# Shaping a minibinder against a COQ10 START domain protein

Our target is a coenzyme Q-binding protein of the COQ10 family, which contains a START domain. The sequence we use may be just one domain of the protein.

Target sequence: MKLESPKISVSKSPESVFDFLTDVKNFESLMPENISKFEVLNEDTFVFALKGMPEIILKKKEVVPPNKIVLGAAGGKIDFSLIGNITKIDETSCEVQLEFSGDFNPMMAMMIKGPISKFIETLATSIPKVI

Starting binder, 83 residues long: PSSPERSDAVQVQLFFLGLPLLSLADEEDPEEVERKAREIFDRMLRESDFSPEARREVIEAFEGMLRGVLEEIRRRRAEEQNQ

This is the structural model for those sequences.
């Protein structure tokens, strides 16, 4: 399964957006308002959760400066990737699109598609608001 | 309209619920899957402050997700017996 956020224009250089997204602590400001836990475990790894829910751990796995950042699920049974794609518009602006990629059963993937799409949309639309 | 925004809030909650449910699909015992899934869901309801309408929406979504997971487990077991 692969899902894409809307494409979001950002009035910052590709390098600025790349630097922002590769600093994992910055994901706290991108999260939905109601998260109850966000913790940086090391320079590549963070954990987040809603109150009373199982934790999700993401680890920075790959970067291709300034165009791509790959975070992978870590520490659990869930296997997925969250990918940031950055495309240059000009020297002072770029386009960002987030992807969610996971190998799920097709029927179950259909049931979670809406929730996943909304989560990555929330992250993506928050970037220009906080950067 | 604000109604889509309310449904959007439920969708975010369901992201944090749905991912653990997907991981349970690898369990062989559908009764154990249902028990674990309902335990997680009941905790979410206790810890969340939903409006009555949002609460109903999230319950309906959970029951649909759980039904889908259980049906997939049963389908997979039937295929294994159906050589």
């Amino acid at each position: 399964m692969k899902l894409e956020s809307p494409k979001i224009s950002v009035s910052k250089s590709p390098e600025s957006v790349f630097d922002f997204l590769t600093d994992v602590k910055n994901f706290e400001s991108l999260m939905p308002e109601n998260i109850s836990k966000f913790e940086v475990l090391n320079e590549d790894t963070f954990v987040f959760a809603l109150k009373g829910m199982p934790e999700i751990i993401l680890k920075k796995k790959e970067v291709v400066p300034p165009n791509k950042i790959v975070l992978g699920a870590a520490g659990g049974k869930i296997d997925f990737s969250l990918i940031g794609n950055i495309t240059k518009i000009d020297e002072t602006s770029c386009e960002v699109q987030l992807e969610f990629s996971g190998d799920f059963n097709p029927m179950m993937a259909m049931m979670i598609k809406g929730p996943i799409s909304k989560f990555i949309e929330t992250l993506a639309t928050s970037i220009p608001k906080v950067i | 309209p604000s109604s889509p925004e309310r449904s959007d809030a439920v969708q975010v909650q369901l992201f944090f619920l749905g991912l653990p449910l997907l991981s349970l699909a690898d369990e062989e015992d559908p009764e154990e899957v249902e028990r674990k899934a309902r335990e997680i869901f009941d905790r979410m309801l206790r810890e969340s402050d939903f409006s009555p309408e949002a609460r109903r929406e999230v319950i309906e979504a959970f029951e649909g997700m759980l039904r889908g997971v259980l049906e997939e487990i049963r389908r997979r077991r039937a295929e294994e017996q159906n050589q």

The site combines a helical stretch of the target, including M107, M108, M111, I112, P115, K118 and F119, with strand residues such as F48, I56 and F80. Loops add P32, the run from L50 to P54, K77, I78, F104 and N105. The binder has three helices, and we compare each candidate with the working design, the strongest performer up to that point. All the structures and binding effects here come from computer prediction, not from laboratory measurement.

## 1. M65->Q

We begin in the binder's third helix with M65->Q, and predicted binding is much weaker. The methionine only grazes the target's M111 and I112, yet with glutamine the binder cannot be placed reliably. A polar amide may be a poor neighbour for those greasy side chains, though so light a contact hardly explains so large a loss. We keep the starting design.

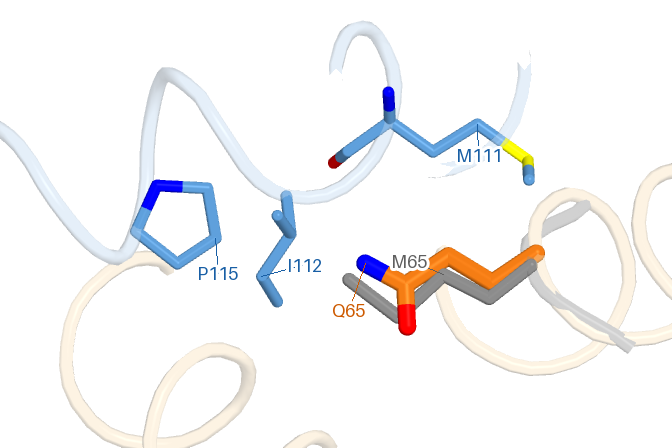
M65->Q laid onto the earlier design's pose near target M111, I112 and P115, with the old side chain gray, the new one orange and target residues blue. In every panel, a dashed line is a polar contact in that particular model; the text follows the consensus of the predictions, so the two can differ.

## 2. F16->L and M65->E

Pair F16->L in the first helix with M65->E, and computed binding goes down sharply. Binder F16 normally lies against the target's F48, A49, L50, I56 and F119, while this candidate has no dependable placement. Leucine would fill less of that hydrophobic space, and glutamate would bring a charge near target M111. Either could be responsible, and we keep neither.

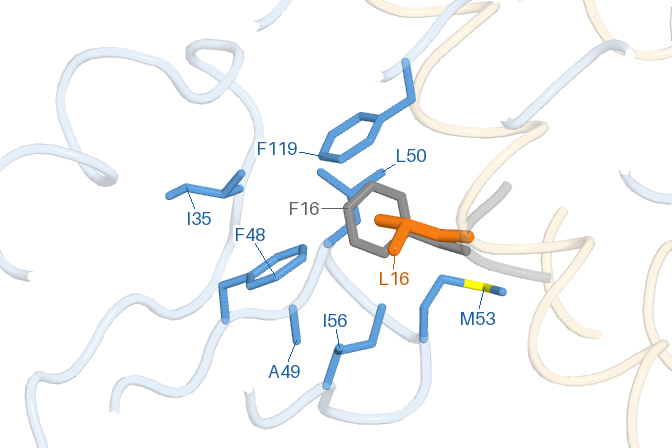
F16->L among target I35, F48, A49, L50, M53, I56 and F119.

## 3. F15->W and L19->M

The combination of F15->W and L19->M, both in the first helix, is expected to reduce affinity greatly. Binder F15 rests on target I56, P115, I116 and F119, and binder L19 meets target I78 and F80. Both replacements are hydrophobic, yet the complex becomes uncertain. Shape may be the problem, since tryptophan is bulkier and methionine more flexible, but we cannot separate the two. The pair is dropped.

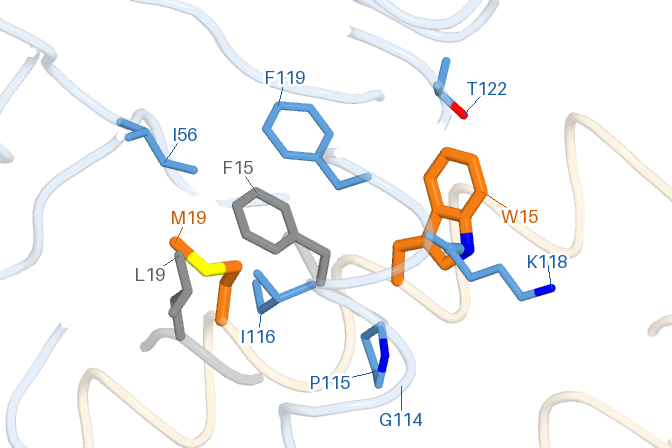
F15->W and L19->M, with target residues including I56, P115, I116 and F119.

## 4. L17->K

With L17->K, again in the first helix, predicted binding is far weaker. The leucine sits against the target's M53, and the lysine version yields no trustworthy arrangement. The likely reason is that a charged side chain replaces a nonpolar partner for that methionine. Leucine stays.

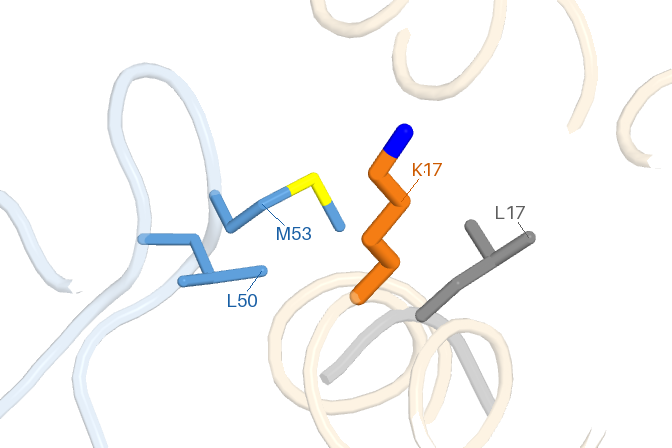
L17->K laid onto the earlier design's pose, beside target L50 and M53.

## 5. F15->H and V69->W

This candidate joins F15->H with V69->W in the third helix, and computed binding drops steeply. Histidine offers a smaller, more polar ring to the hydrophobic patch around target P115 and F119. Tryptophan adds considerable bulk where binder V69 touches target M108. With no reliable complex to inspect, both remain suspects, and both are discarded.

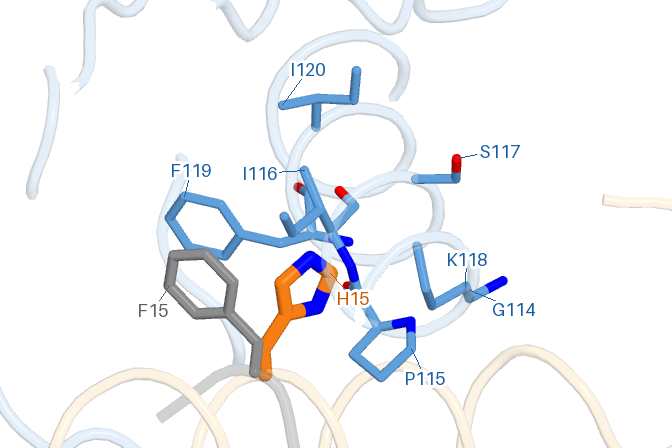
F15->H laid onto the earlier design's pose, with target residues including P115, I116 and F119.

## 6. D8->A

Near the beginning of the first helix, D8->A is expected to reduce affinity. The aspartate lies against the target's K118 and forms a salt bridge with it. Alanine cannot make that bridge, and the binder's position becomes doubtful. This suggests that the charge pair helps secure this end of the helix, so we retain D8.

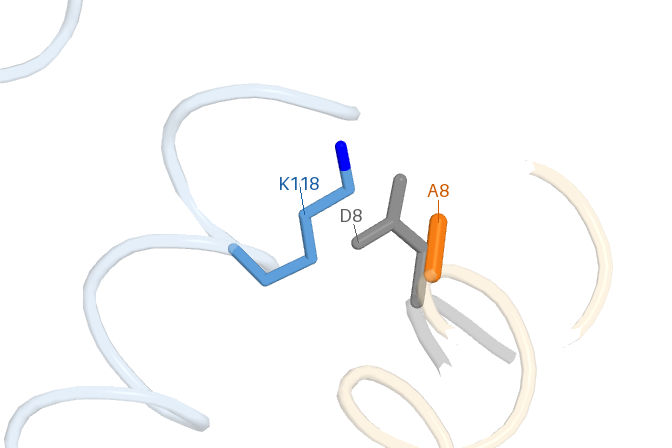
D8->A next to target K118.

## 7. G64->R

For G64->R in the third helix, computed binding goes down. The glycine only brushes target M111, and the arginine version gives no convincing placement. A long, charged side chain may be awkward here, but the contacts offer little explanation. We are still working with the starting design.

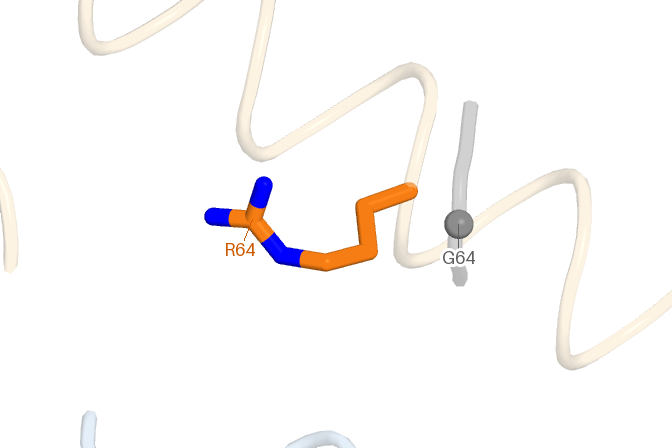
G64->R, with no target residue close enough to be drawn.

## 8. V12->I

Back in the first helix we have V12->I, and predicted binding is much stronger. Valine touches the target's P32. Isoleucine keeps that contact and also reaches target K118 and F119.

Notice how little has changed chemically. Both side chains are hydrophobic and branch close to the backbone, and isoleucine has just one more carbon. That seems enough to span the gap between the target's loop and its helix. This candidate becomes the working design.

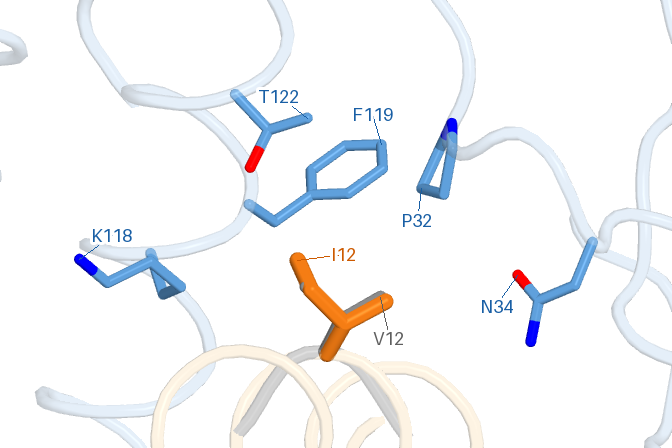
V12->I among target P32, N34, K118, F119 and T122.

## 9. Q11->W and E72->L

When Q11->W in the first helix accompanies E72->L in the third, predicted binding is weaker. Tryptophan keeps the glutamine's contacts with target P115 and K118 and adds G114. Leucine stays near target N105 and gains M107 and M108, but loses the glutamate's hydrogen bond to N105. Elsewhere, binder L17 settles against target M53.

So more contact does not guarantee a better design. The missing hydrogen bond may matter, or the bulky tryptophan may fit poorly. We take neither mutation forward.

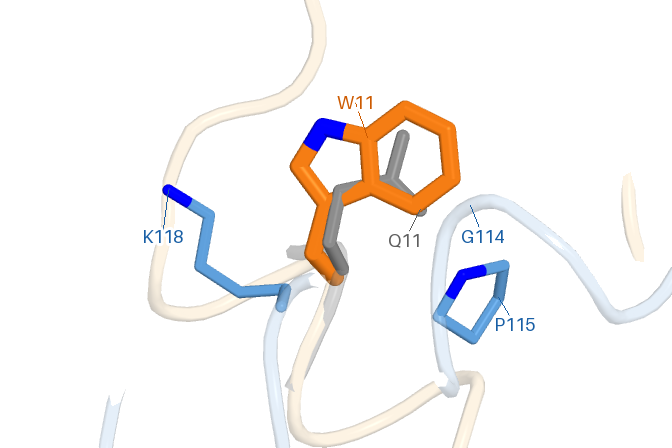
Q11->W beside target G114, P115 and K118.

## 10. G68->V

G68->V, in the third helix, is expected to enhance affinity. Glycine has only a faint contact with the target's M107 and M108, whereas valine nestles against both and against M111. A compact hydrophobic group plausibly fills space that glycine leaves open among these flexible methionines. The working design now carries I12 and V68.

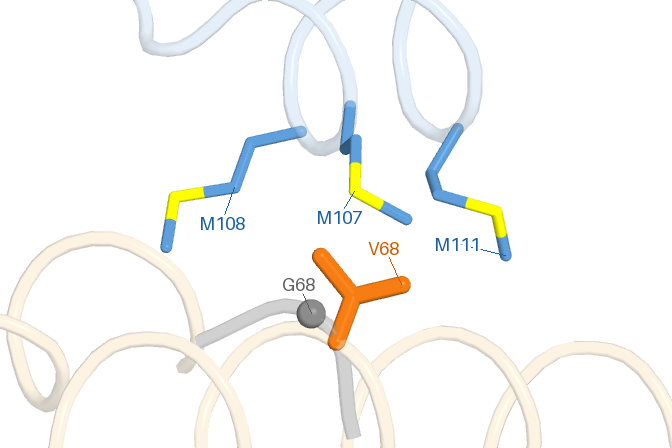
G68->V facing target M107, M108 and M111.

## 11. L22->Q

Toward the far end of the first helix, L22->Q sends computed binding sharply down. The leucine is tucked against target F104, M108 and I112, and with glutamine the complex can no longer be modelled with confidence. Burying an amide among those nonpolar side chains would probably cost it its hydrogen bonds to water with little in return. We keep leucine.

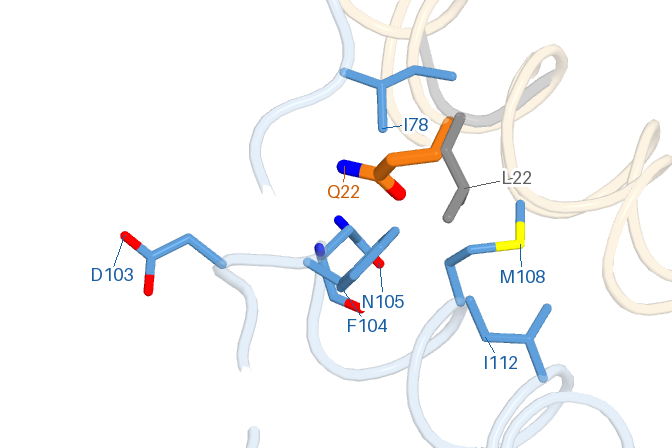
L22->Q, with target residues including I78, F104, M108 and I112.

## 12. A9->L

With A9->L in the first helix, predicted binding is essentially unchanged. Alanine has no consistent contact with the target, and leucine just skims the target's polar N34. The added bulk seems to find no hydrophobic partner, so the working design stays as it is.

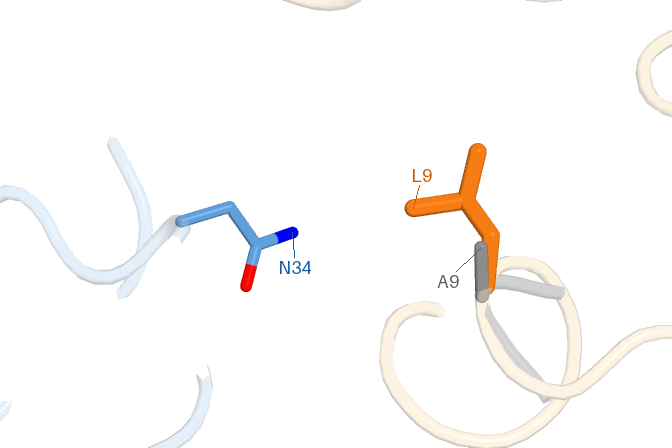
A9->L near target N34.

## 13. D26->A and E27->V

Next come D26->A at the end of the first helix and E27->V in the following loop, and computed binding goes down. Both acids lie at the fringe of the target's K77. Alanine remains marginal, while valine makes fuller contact with that lysine. Elsewhere, binder L22 and V69 pick up target M111 and binder E72 leans on target N105, but binder A25 and V68 lose target M108.

Removing negative charge beside a lysine could be the cost, as could the shift in packing. Neither mutation is tested alone, and neither is kept.

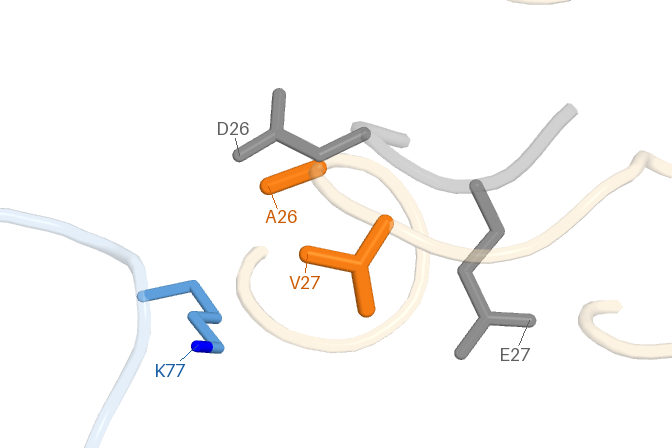
E27->V and D26->A beside target K77.

## 14. L22->M

L22->M leaves computed binding about level. Methionine preserves the leucine's contacts with target F104, M108 and I112 and extends to I78. Target M108 gains binder M65 as a neighbour but loses binder A25 and E72. Set beside the glutamine result, this suggests that the position needs hydrophobic character, with some latitude in shape. With nothing gained overall, leucine remains.

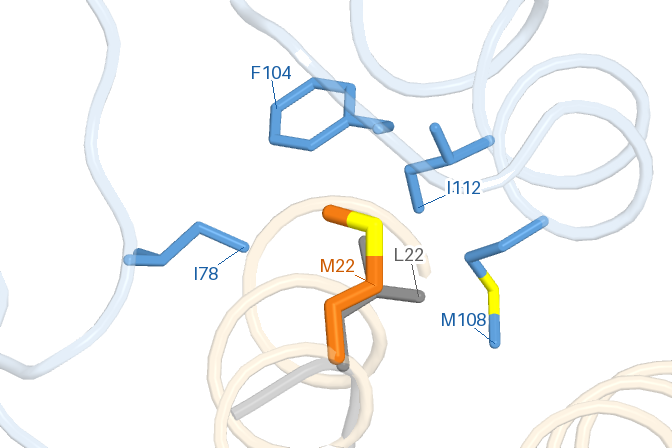
L22->M among target I78, F104, M108 and I112.

## 15. E34->R and S48->N

Here E34->R in the second helix comes with S48->N in the loop after it, and predicted binding is stronger. Binder position 34 makes no lasting target contact with either side chain. Serine makes none at binder position 48, but asparagine forms a hydrogen bond to the backbone of target K51. Next door, binder E47 gains contact with target G52 and gives up its salt bridge to K51.

The new hydrogen bond is an appealing explanation, since the longer amide can reach a backbone that serine does not. Still, the charge reversal could act indirectly, so the credit belongs to the pair. Both join the working design.

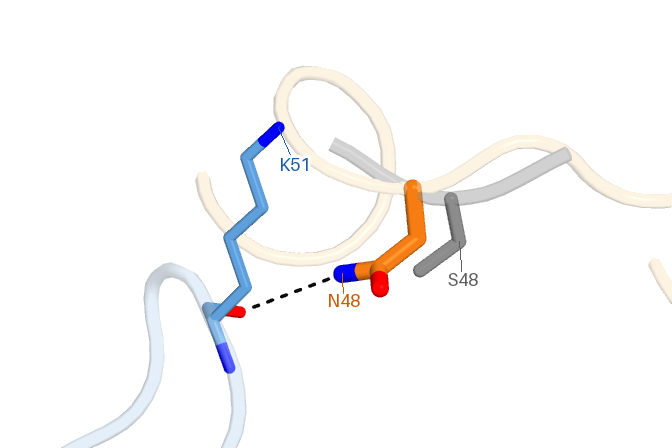
S48->N next to target K51.

## 16. Q13->N

Shortening an amide in the first helix with Q13->N makes little difference to predicted binding. Both side chains touch target L50, and binder E47 recovers its salt bridge to target K51. Either amide length appears acceptable, and the restored bridge brings no evident net benefit. We stay with glutamine.

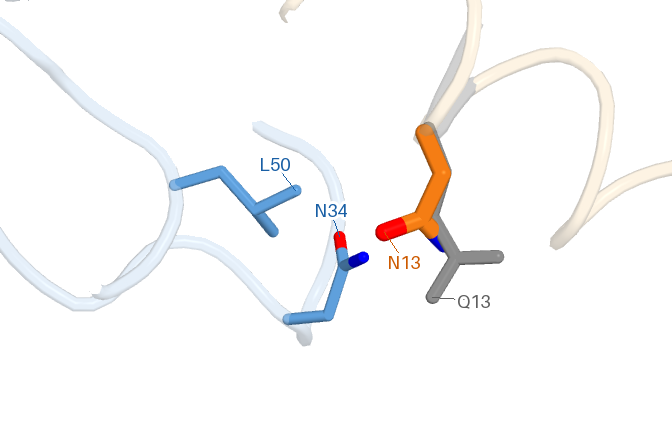
Q13->N near target N34 and L50.

## 17. M65->Q

We revisit M65->Q, now in the current working design, and it is expected to reduce affinity. This time the complex holds together, with glutamine touching target M111 just as methionine does. Binder L22 gains target M111 and binder E71 gains target M107, while binder F16 loses target F119.

The penalty is smaller than before, perhaps because the rest of the interface is better anchored. Both results fit a preference for a nonpolar partner beside target M111, and we keep methionine.

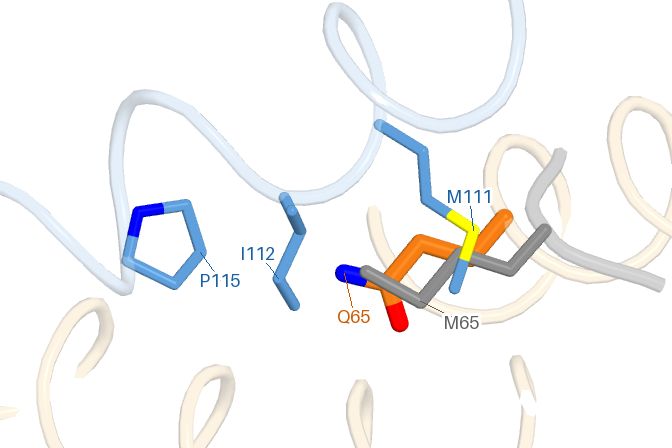
M65->Q beside target M111, I112 and P115.

## 18. S7->A and L22->M

Combining S7->A with L22->M, both in the first helix, makes predicted binding weaker. Binder position 7 has no regular target contact before or after. The methionine touches target I78, F104 and M108, but now misses I112, which leucine reaches.

That lost contact could matter, although L22->M alone was neutral in an earlier working design. We cannot tell whether S7->A or the changed background makes the difference, and we adopt neither mutation.

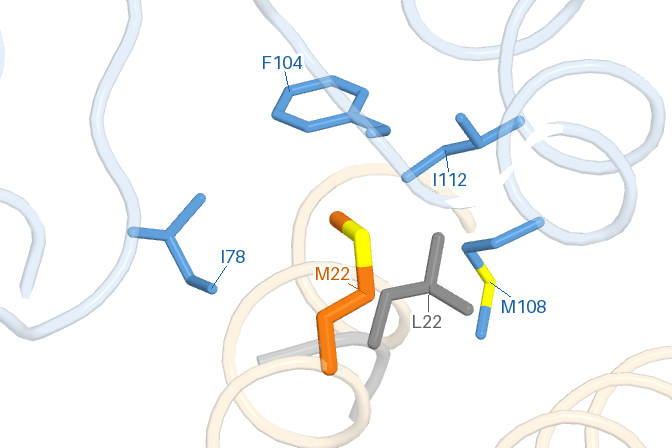
L22->M with target I78, F104, M108 and I112.

## What this target asks of a binder

The best design overall is candidate 15, carrying V12->I, G68->V, E34->R and S48->N. Its predicted binding is much stronger than that of the starting design, and its interface is modelled with confidence.

Final sequence: PSSPERSDAVQIQLFFLGLPLLSLADEEDPEEVRRKAREIFDRMLRENDFSPEARREVIEAFEGMLRVVLEEIRRRRAEEQNQ

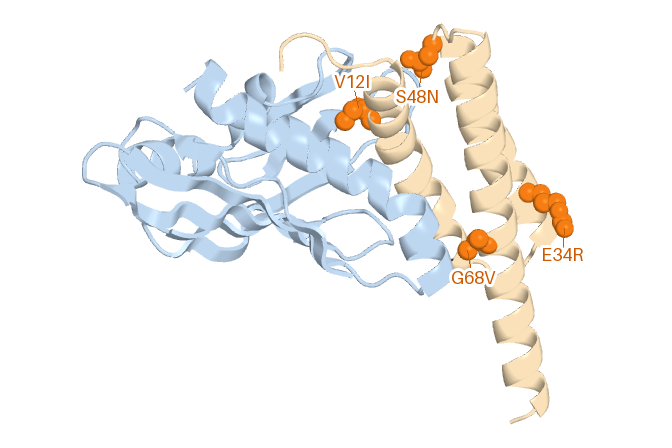
The whole final complex, with the target pale blue, the binder pale orange and the side chains that differ from the start as orange spheres.

The predictions favor a hydrophobic face along the binder's first helix. I12 bridges target P32 and F119, L17 covers target M53, and L22 fits against target F104, M108 and I112. Binder F15 and F16 supply aromatic rings around target I56 and F119, and binder L19 meets target F80. Those three look worth preserving, though they were only changed alongside other mutations. On the binder's third helix, nonpolar M65 and compact V68 suit the target's methionine cluster.

Around this core, the predictions favor well-placed polar partners, most clearly an acid at binder position 8 for target K118. Binder E27 pairs with target K77, binder E72 hydrogen-bonds to target N105, and binder N48 reaches the backbone of target K51, though their individual contributions are untested.

What the predictions argue against is lysine at binder position 17, glutamine at 22 or 65, arginine at 64, and removing the acidic side chains that face the target's K118 and, less certainly, K77. Candidates containing a new tryptophan also fare worse, always with a second mutation present. The clearest computed gains come from small hydrophobic additions that reach nonpolar surface already close by.